Q: The target is a NUDIX hydrolase from Pseudomonadota, and the binder is a nanobody.
Target sequence: MSVKARPVVSTGAIIWRGGEVLLIRRGKPPFQGEWSIPGGKVEFGERLEEALIREVREETGVEIALTGLIGVYESLGADWHYVMVDYAARWISGAPRAGDDALDARFVPYEDALELIAWDTTRTALRDALAQRDRRPGPA
Starting nanobody, with residues numbered straight along the chain: QVQLQESGGGLVQPGGSLRLSCAASGTLLRGSPMGWYRQAPGKERELVASIVSPFGTEYAESVEGRFTISRDNVKNTLYLQMNSLKPEDTAMYYCRDGDTDSWGQGTQVTVSS

Here is the predicted structure of the unmutated complex.
Amino acid sequence: MSVKARPVVSTGAIIWRGGEVLLIRRGKPPFQGEWSIPGGKVEFGERLEEALIREVREETGVEIALTGLIGVYESLGADWHYVMVDYAARWISGAPRAGDDALDARFVPYEDALELIAWDTTRTALRDALAQRDRRPGPA
Amino acid sequence: QVQLQESGGGLVQPGGSLRLSCAASGTLLRGSPMGWYRQAPGKERELVASIVSPFGTEYAESVEGRFTISRDNVKNTLYLQMNSLKPEDTAMYYCRDGDTDSWGQGTQVTVSS
Repeated sequence: MSVKARPVVSTGAIIWRGGEVLLIRRGKPPFQGEWSIPGGKVEFGERLEEALIREVREETGVEIALTGLIGVYESLGADWHYVMVDYAARWISGAPRAGDDALDARFVPYEDALELIAWDTTRTALRDALAQRDRRPGPA
Repeated sequence: QVQLQESGGGLVQPGGSLRLSCAASGTLLRGSPMGWYRQAPGKERELVASIVSPFGTEYAESVEGRFTISRDNVKNTLYLQMNSLKPEDTAMYYCRDGDTDSWGQGTQVTVSS
């Protein structure tokens, strides 16, 4: 019997507080010790935006308001298929605090985030988020 | 030039454990999609586990819950922790860098009484 692999769907957030973005440092495998944006796998029955707000709260303790979709990012190989849906958000309240699965959670200047993140996909999302922020409509 | 060197294979009894290592040079593992593959005699090479930043890990159904892929970015080394080994796990095990399509030379795992 042939069983085809299914895509794995995750969501992530670029969370702004002024010119800073929220990063976490992962505390468990597979990415232990690595900096990333908050987020995680979407659970069955959960909407993307609900999953993201839950993940951010669990990982960092902050409350956020989503402000828009940044983009959809994929990694396809012969043996894997991943889809990540990333949103822009603004910080509402709470001091960042590392959750059970993290070593650190903090706001850092945008330029520092580009240096801390080693992953091309996430750096692309950071650049896309900044570009979209700069294209915001003028005052009404 | 990417070079991958597996180690940690050997002879083990059913139910035993082994940890395979894949030391890498010429590339940074944290930046590449990586995988462990195995090939038993007379069979095609199959994926055992993959790790793809920032997305996650995946496992073959036959090893789910028994094997764990991980990496150490300081040592630039990929690992496969293999628990509850079965005779069916007997194979040559290879690590692969998915960006460069580079393979190690392999390490033999034999599960036998």
Every structure and every binding outcome discussed here is computed; none has been measured. Take G98W first, in CDR3, with the starting design as the working design. What does it do?

A: G98W is predicted to weaken binding, so the starting design stays. Before the edit, the binder's G98 makes only faint contact with W80 of the target. With W98 in place, the model settles on no placement it can trust, so there are no new contacts to read. One possible reason is size: tryptophan is the bulkiest side chain, and it replaces a residue that has none.

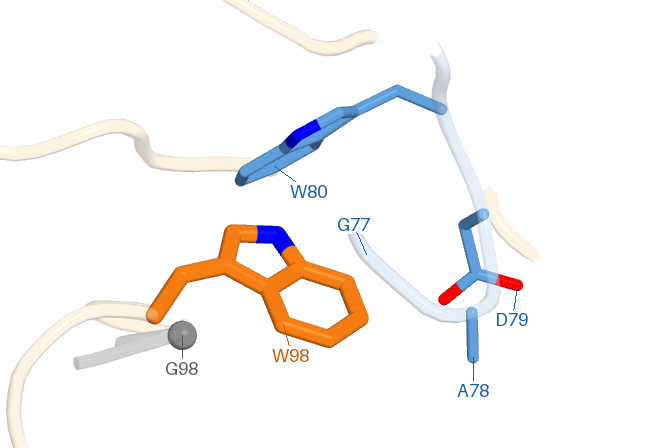
The G98W edit in close-up, with the old side chain in gray, the new one in orange, and target residues G77, A78, D79 and W80 in blue. Only one of the repeated predictions is pictured each time, with dashes for its possible hydrogen bonds; only those that persist from model to model count as bonds in the text.

Q: Next is I51L, in CDR2, made on the same starting design. How does it fare?

A: Predicted affinity is about the same, and the edit is not carried forward. I51 lies against the target's P30 and F31; L51 keeps F31 but loses P30. Elsewhere, the binder's E58 picks up a salt bridge with K4 of the target. Isoleucine and leucine are equally greasy and nearly equal in size, which probably explains why so little changes.

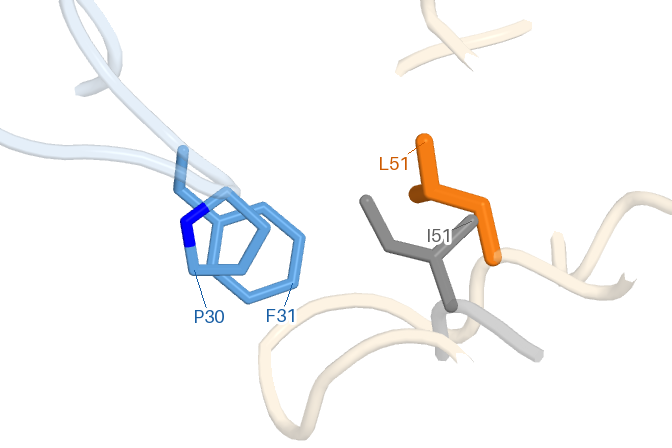
The I51L edit beside target residues P30 and F31.

Q: What about P33L, in CDR1?

A: This variant is less likely to bind, by the model, and P33 is kept. In the working design, P33 rests against the target's W80. The model gives no dependable position for L33, so the contacts cannot say what goes wrong. Leucine is larger and more flexible than proline, and that may disturb a spot where proline already sits well.

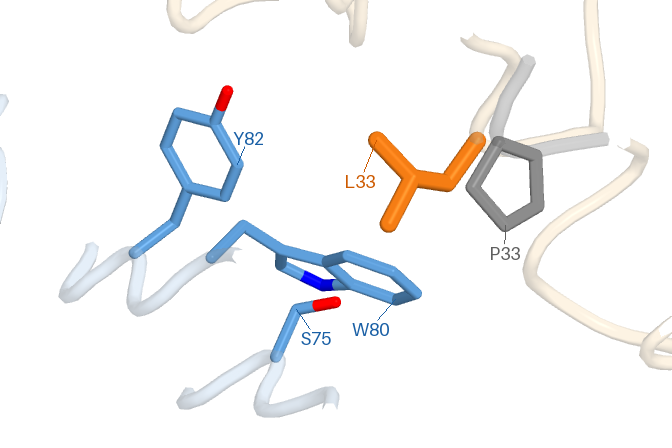
The P33L edit near target residues S75, W80 and Y82.

Q: And P54L, in CDR2?

A: The predicted effect is neutral, and the working design does not change. P54 touches the target's M84 and W119. L54 keeps both and adds S36, but the whole nanobody shifts slightly on the target. After the shift, the binder's R30 hydrogen-bonds to the backbone of E115 and I117, though it also sits near R123, another positive charge. Meanwhile S53 loses its contacts with F31 and W119, including a hydrogen bond to W119. The gains and losses may roughly cancel.

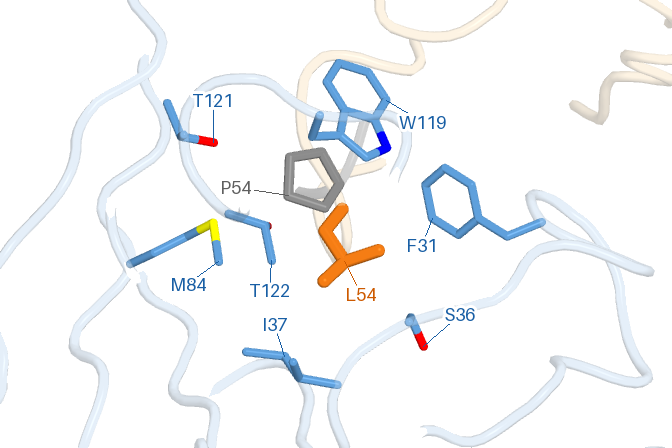
The P54L edit among target residues F31, S36, I37, M84, W119, T121 and T122.

Q: Beside it sits S53. What happens with S53Y?

A: S53Y is computed to be probably unfavorable, with some doubt, and S53 stays. Serine here touches the target's F31 and W119 and hydrogen-bonds to W119. For Y53 the model offers no reliable placement, so the fate of those contacts is unknown. Tyrosine is far larger than serine, and a shortage of room is a reasonable guess.

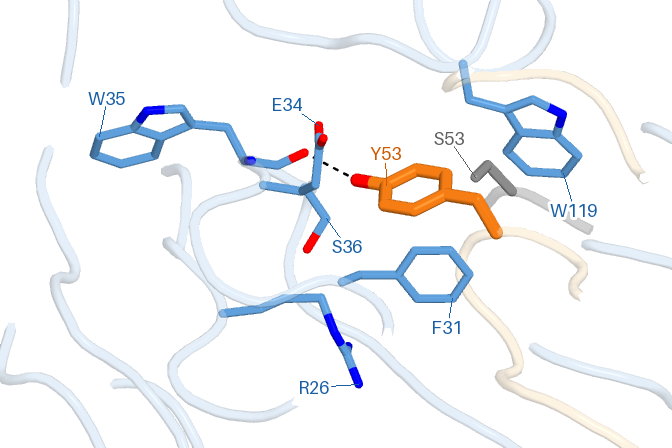
The S53Y edit near target residues R26, F31, E34, W35, S36 and W119.

Q: G56L is also in CDR2. Does it change anything?

A: Very little: predicted affinity is level with the working design, which remains as it was. G56 only grazes the target's F31 and Y82, whereas L56 lies against V8. The pose moves, and the binder's P33 and I51 now reach W119, while G31 forms a backbone-to-backbone hydrogen bond with D120. In exchange, V52 loses Y82, and S53 loses both F31 and its hydrogen bond to W119. The new greasy contact with V8 may simply be offset by those losses.

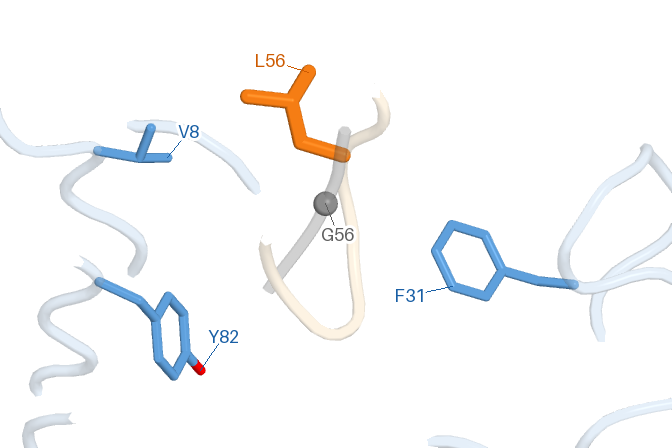
The G56L edit with target residues V8, F31 and Y82.

Q: Return to CDR3 with G98F. What is the prediction?

A: G98F is predicted to strengthen binding, and it joins the working design. Where G98 had only faint contact with the target's W80, F98 rests squarely against it. The pose shifts, so P33 trades W80 for W119, I51 also reaches W119, and R30 hydrogen-bonds to the backbone of L116. S53 loses F31 and its hydrogen bond to W119. Phenylalanine offers W80 an aromatic partner; it is also smaller than tryptophan, which may be why it fares better than W98 in the model.

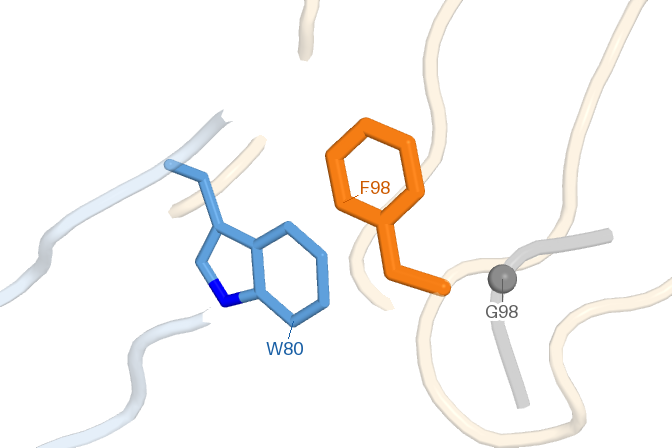
The G98F edit beside target residue W80.

Q: With F98 in the working design, consider S53R.

A: The predicted effect is strongly negative, so S53 is retained. In the shifted pose, S53 touches only Y82 of the target. The model finds no trustworthy position for R53, so there is no contact to blame. Arginine is long and charged, and a tight spot between the two surfaces would suit it poorly; that is an inference from size and charge alone.

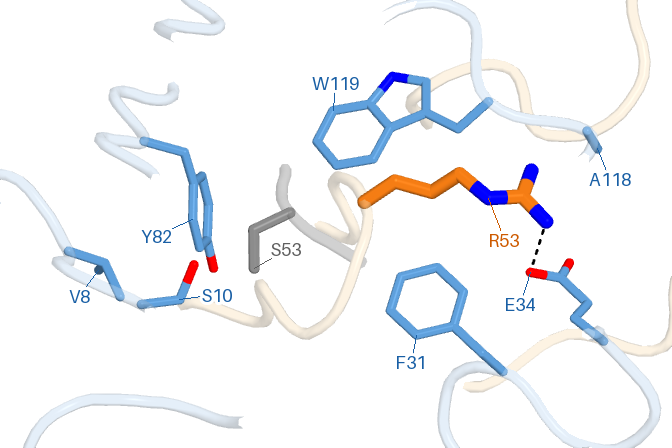
The S53R edit near target residues V8, S10, F31, E34, Y82, A118 and W119.

Q: Now S53G, which removes the side chain altogether.

A: This variant is more likely to bind, by the model, and G53 is carried forward. G53 itself only brushes the target's F31, Y82 and W119. The changes are mostly in its neighbors: the binder's F55 now lies against R26 and forms a backbone hydrogen bond to Y82, while P33 loses W119 and I51 loses P30. With the smallest residue at 53, the loop may come closer to the target. That fits the poor predictions for tyrosine and arginine.

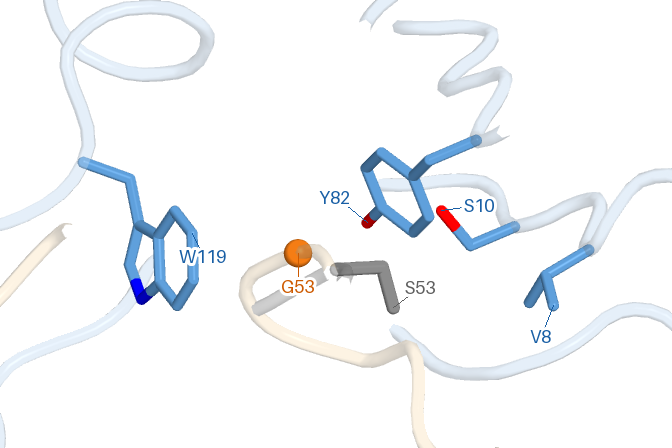
The S53G edit with target residues V8, S10, Y82 and W119.

Q: At the far end of CDR2 is T57. What does T57W do to the new working design?

A: T57W is predicted to strengthen binding by a large margin, and W57 is kept. T57 already touches the target's P30 and F31 and forms a backbone hydrogen bond to K41. W57 keeps all of that and also covers K41 with its side chain. Nearby, I51 regains P30 but gives up W119, P54 forms a backbone hydrogen bond to R26, and T68 reaches P29. A broad aromatic side chain has much more surface to lay on a proline and a phenylalanine than threonine has, which is the likely reason.

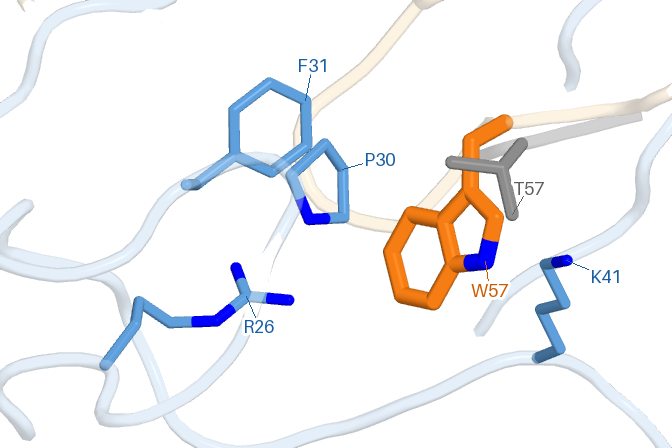
The T57W edit among target residues R26, P30, F31 and K41.

Q: Next door, G56N replaces glycine with a small polar residue. How does it do?

A: Predicted affinity is lower, and G56 stays. The glycine barely meets the target's V8 and Y82; N56 makes fuller contact with Y82. That gain comes with losses around it: F55 no longer forms its backbone hydrogen bond to Y82, W57 comes away from K41, and E58 comes away from V8. The side chain at 56 may be disturbing neighbors that matter more than it does.

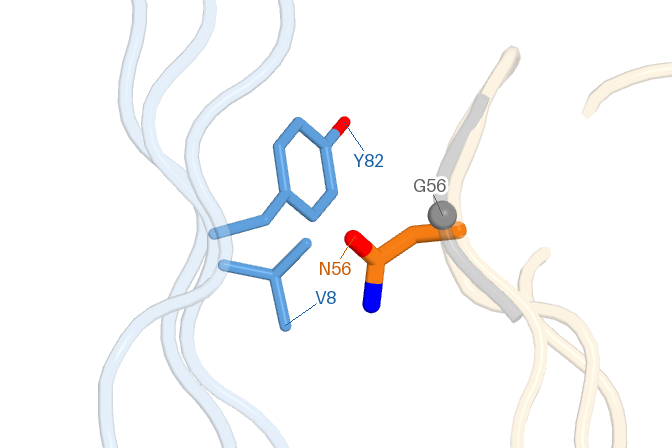
The G56N edit near target residues V8 and Y82.

Q: Three edits come together next: R30S and G31S in CDR1, and F55P in CDR2.

A: The combination is computed to be highly unfavorable, and none of it is kept. R30 hydrogen-bonds to the backbone of the target's E115, L116 and I117 and lies against A118, despite having R123 close by. S30 has no lasting contact, and neither does S31, where G31 had grazed A118 and W119. F55 touches S10, R26, G39 and G40 and makes a backbone hydrogen bond to Y82; P55 keeps only S10. Two substantial anchors, R30 and F55, are lost at once, which plausibly accounts for the drop, but the share due to each edit cannot be separated.

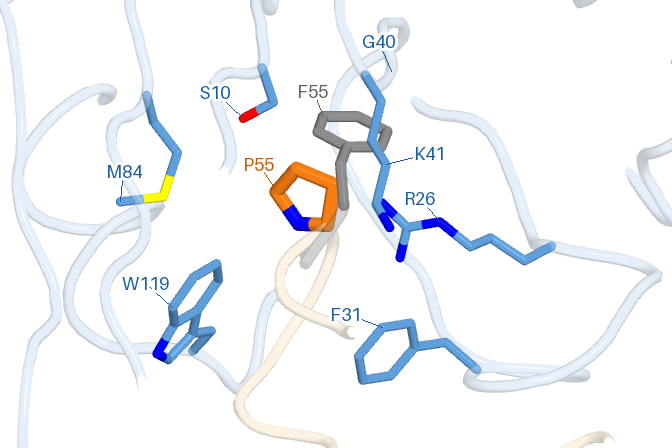
The F55P edit, one of the three, with target residues S10, R26, F31, G40, K41, M84 and W119.

Q: What about S32N, in CDR1?

A: There is no real change in predicted affinity, and S32 remains. Serine and asparagine alike do no more than skim the target's W119, and no other contact changes. A position this lightly involved probably has little influence on binding.

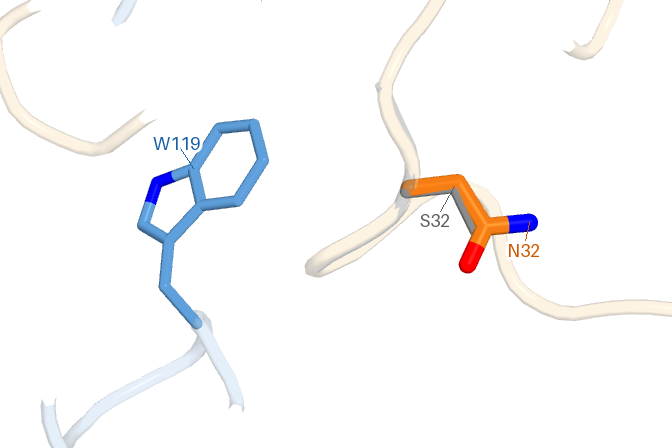
The S32N edit beside target residue W119.

Q: Position 53 now holds glycine. What does G53H do?

A: G53H is predicted to weaken binding severely, so G53 stays. Histidine does gain contact, resting on the target's Y82 and M84, and V52 adds a backbone hydrogen bond to S75. But P54 loses Y82, and the backbone hydrogen bonds from F55 to Y82 and from W57 to K41 both disappear. As with tyrosine and arginine, the side chain seems too big for this place, even though this one makes contacts of its own.

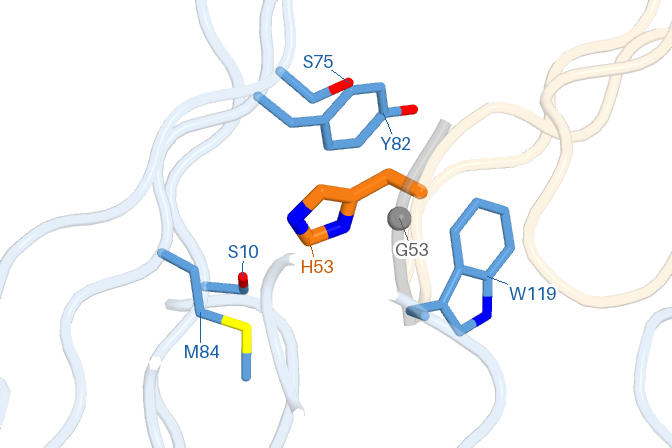
The G53H edit among target residues S10, S75, Y82, M84 and W119.

Q: And G56W, a large aromatic at 56?

A: The predicted effect is negative, and G56 is kept. W56 lies against the target's V8, K41 and Y82, far more than glycine touches, and I51 gains W119. Yet R30 loses its hydrogen bonds to the backbone of L116 and I117, and Y37 loses its hydrogen bond to D79. The bulk may be costing the binder polar contacts elsewhere.

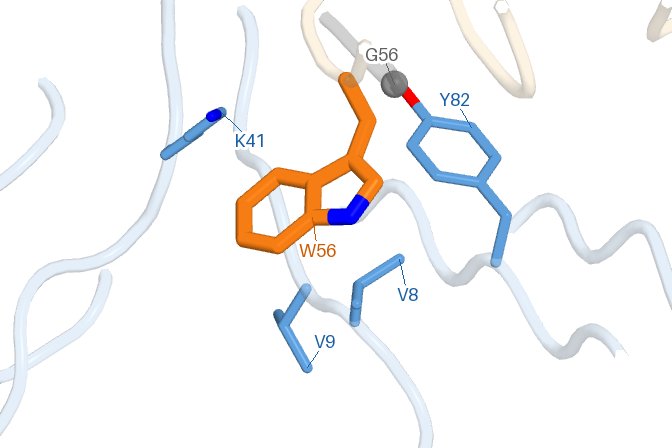
The G56W edit with target residues V8, V9, K41 and Y82.

Q: Another set of three: G31N in CDR1, with V52I and P54H in CDR2.

A: Together they are computed to be favorable, and all three enter the working design. N31 hydrogen-bonds to D120 of the target, through both its side chain and its backbone. I52 keeps W80 and Y82 and adds V8. H54 retains the backbone hydrogen bond to R26 and gains side-chain hydrogen bonds to R26, S36, T122 and the backbone of I37, though it gives up Y82 and M84. R30 loses its hydrogen bonds to the backbone of E115 and L116. Polar side chains facing polar partners are a likely source of the gain, but nothing here shows which edit matters most.

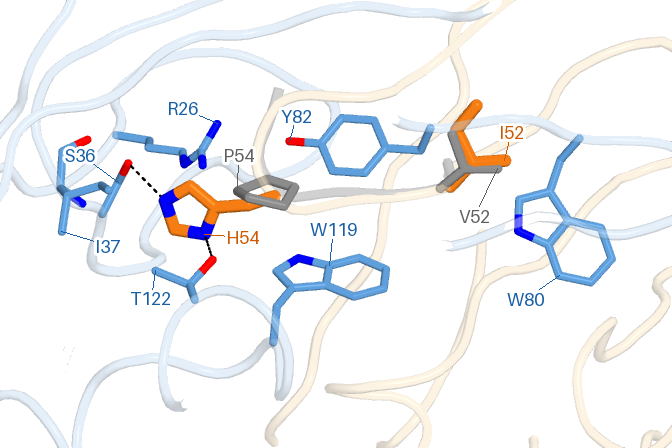
The P54H and V52I edits near target residues R26, S36, I37, W80, Y82, W119 and T122.

Q: Then N31K, S32T and P33I, all in CDR1 and all together.

A: The predictions put this variant on a par with the working design, which is left unchanged. K31 swaps the hydrogen bonds to D120 for a salt bridge with it, and hydrogen-bonds to the backbone of A118, but it also sits near the like charge of R123. T32 skims W119 just as S32 did. I33 keeps W80 and adds W119, while H54 loses its hydrogen bond to the backbone of I37. Attraction to D120 and repulsion from R123 may balance out, though three edits at once leave that uncertain.

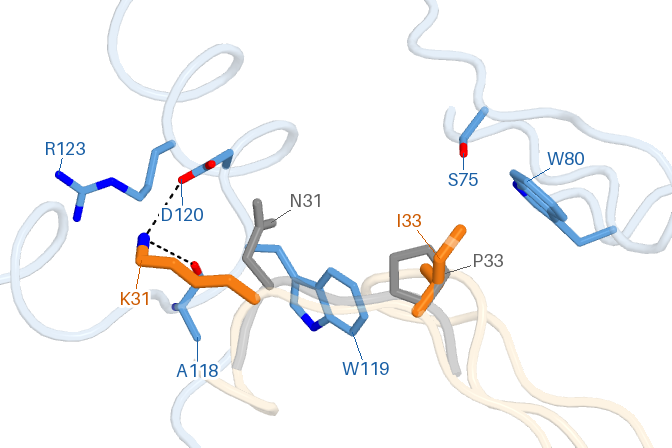
The N31K and P33I edits with target residues S75, W80, A118, W119, D120 and R123.

Q: Which design is best overall?

A: It is the working design that carries G98F, S53G, T57W, G31N, V52I and P54H. Its predicted affinity is far higher than that of the starting design.
Best design by prediction: QVQLQESGGGLVQPGGSLRLSCAASGTLLRNSPMGWYRQAPGKERELVASIIGHFGWEYAESVEGRFTISRDNVKNTLYLQMNSLKPEDTAMYYCRDFDTDSWGQGTQVTVSS

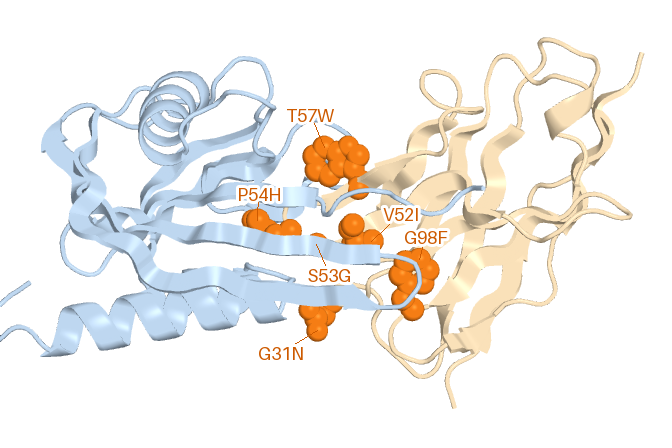
The whole final complex, with the target in pale blue, the binder in pale orange, and the side chains that differ from the start shown as orange spheres.

Q: What, then, does this target want from a binder?

A: The predictions favor a broad aromatic at 57, where tryptophan covers the target's P30, F31 and K41; this is the largest gain from any single edit. At 98 they favor an aromatic of the right size against W80: phenylalanine helps, tryptophan does not.

Position 53 should stay tiny. Glycine is predicted to beat serine, while arginine and histidine do far worse and tyrosine probably worse. Position 56 is also best left as glycine, since leucine gains nothing and asparagine and tryptophan are unfavorable. Making more contact at a position is no guarantee of a better prediction.

Greasy side chains suit 51 and 52, near P30, F31, V8, W80 and Y82, and leucine does as well as isoleucine at 51. Proline serves well at 33: leucine alone is worse there, and isoleucine is tolerated in a combination. Position 32 appears to matter little.

Polar groups suit 31, facing D120, and 54, near R26, S36 and T122, though asparagine and histidine there were only tested together, along with V52I. Keeping R30 and F55 looks prudent, since the variant that lost both did far worse, but neither was tested alone.

Charge pairing also shapes the modelled interface: R96 forms a salt bridge with D79, and R71 forms one with E34. Neither arginine was varied, so their importance is an expectation. Extra positive charge near R123 is best treated with caution.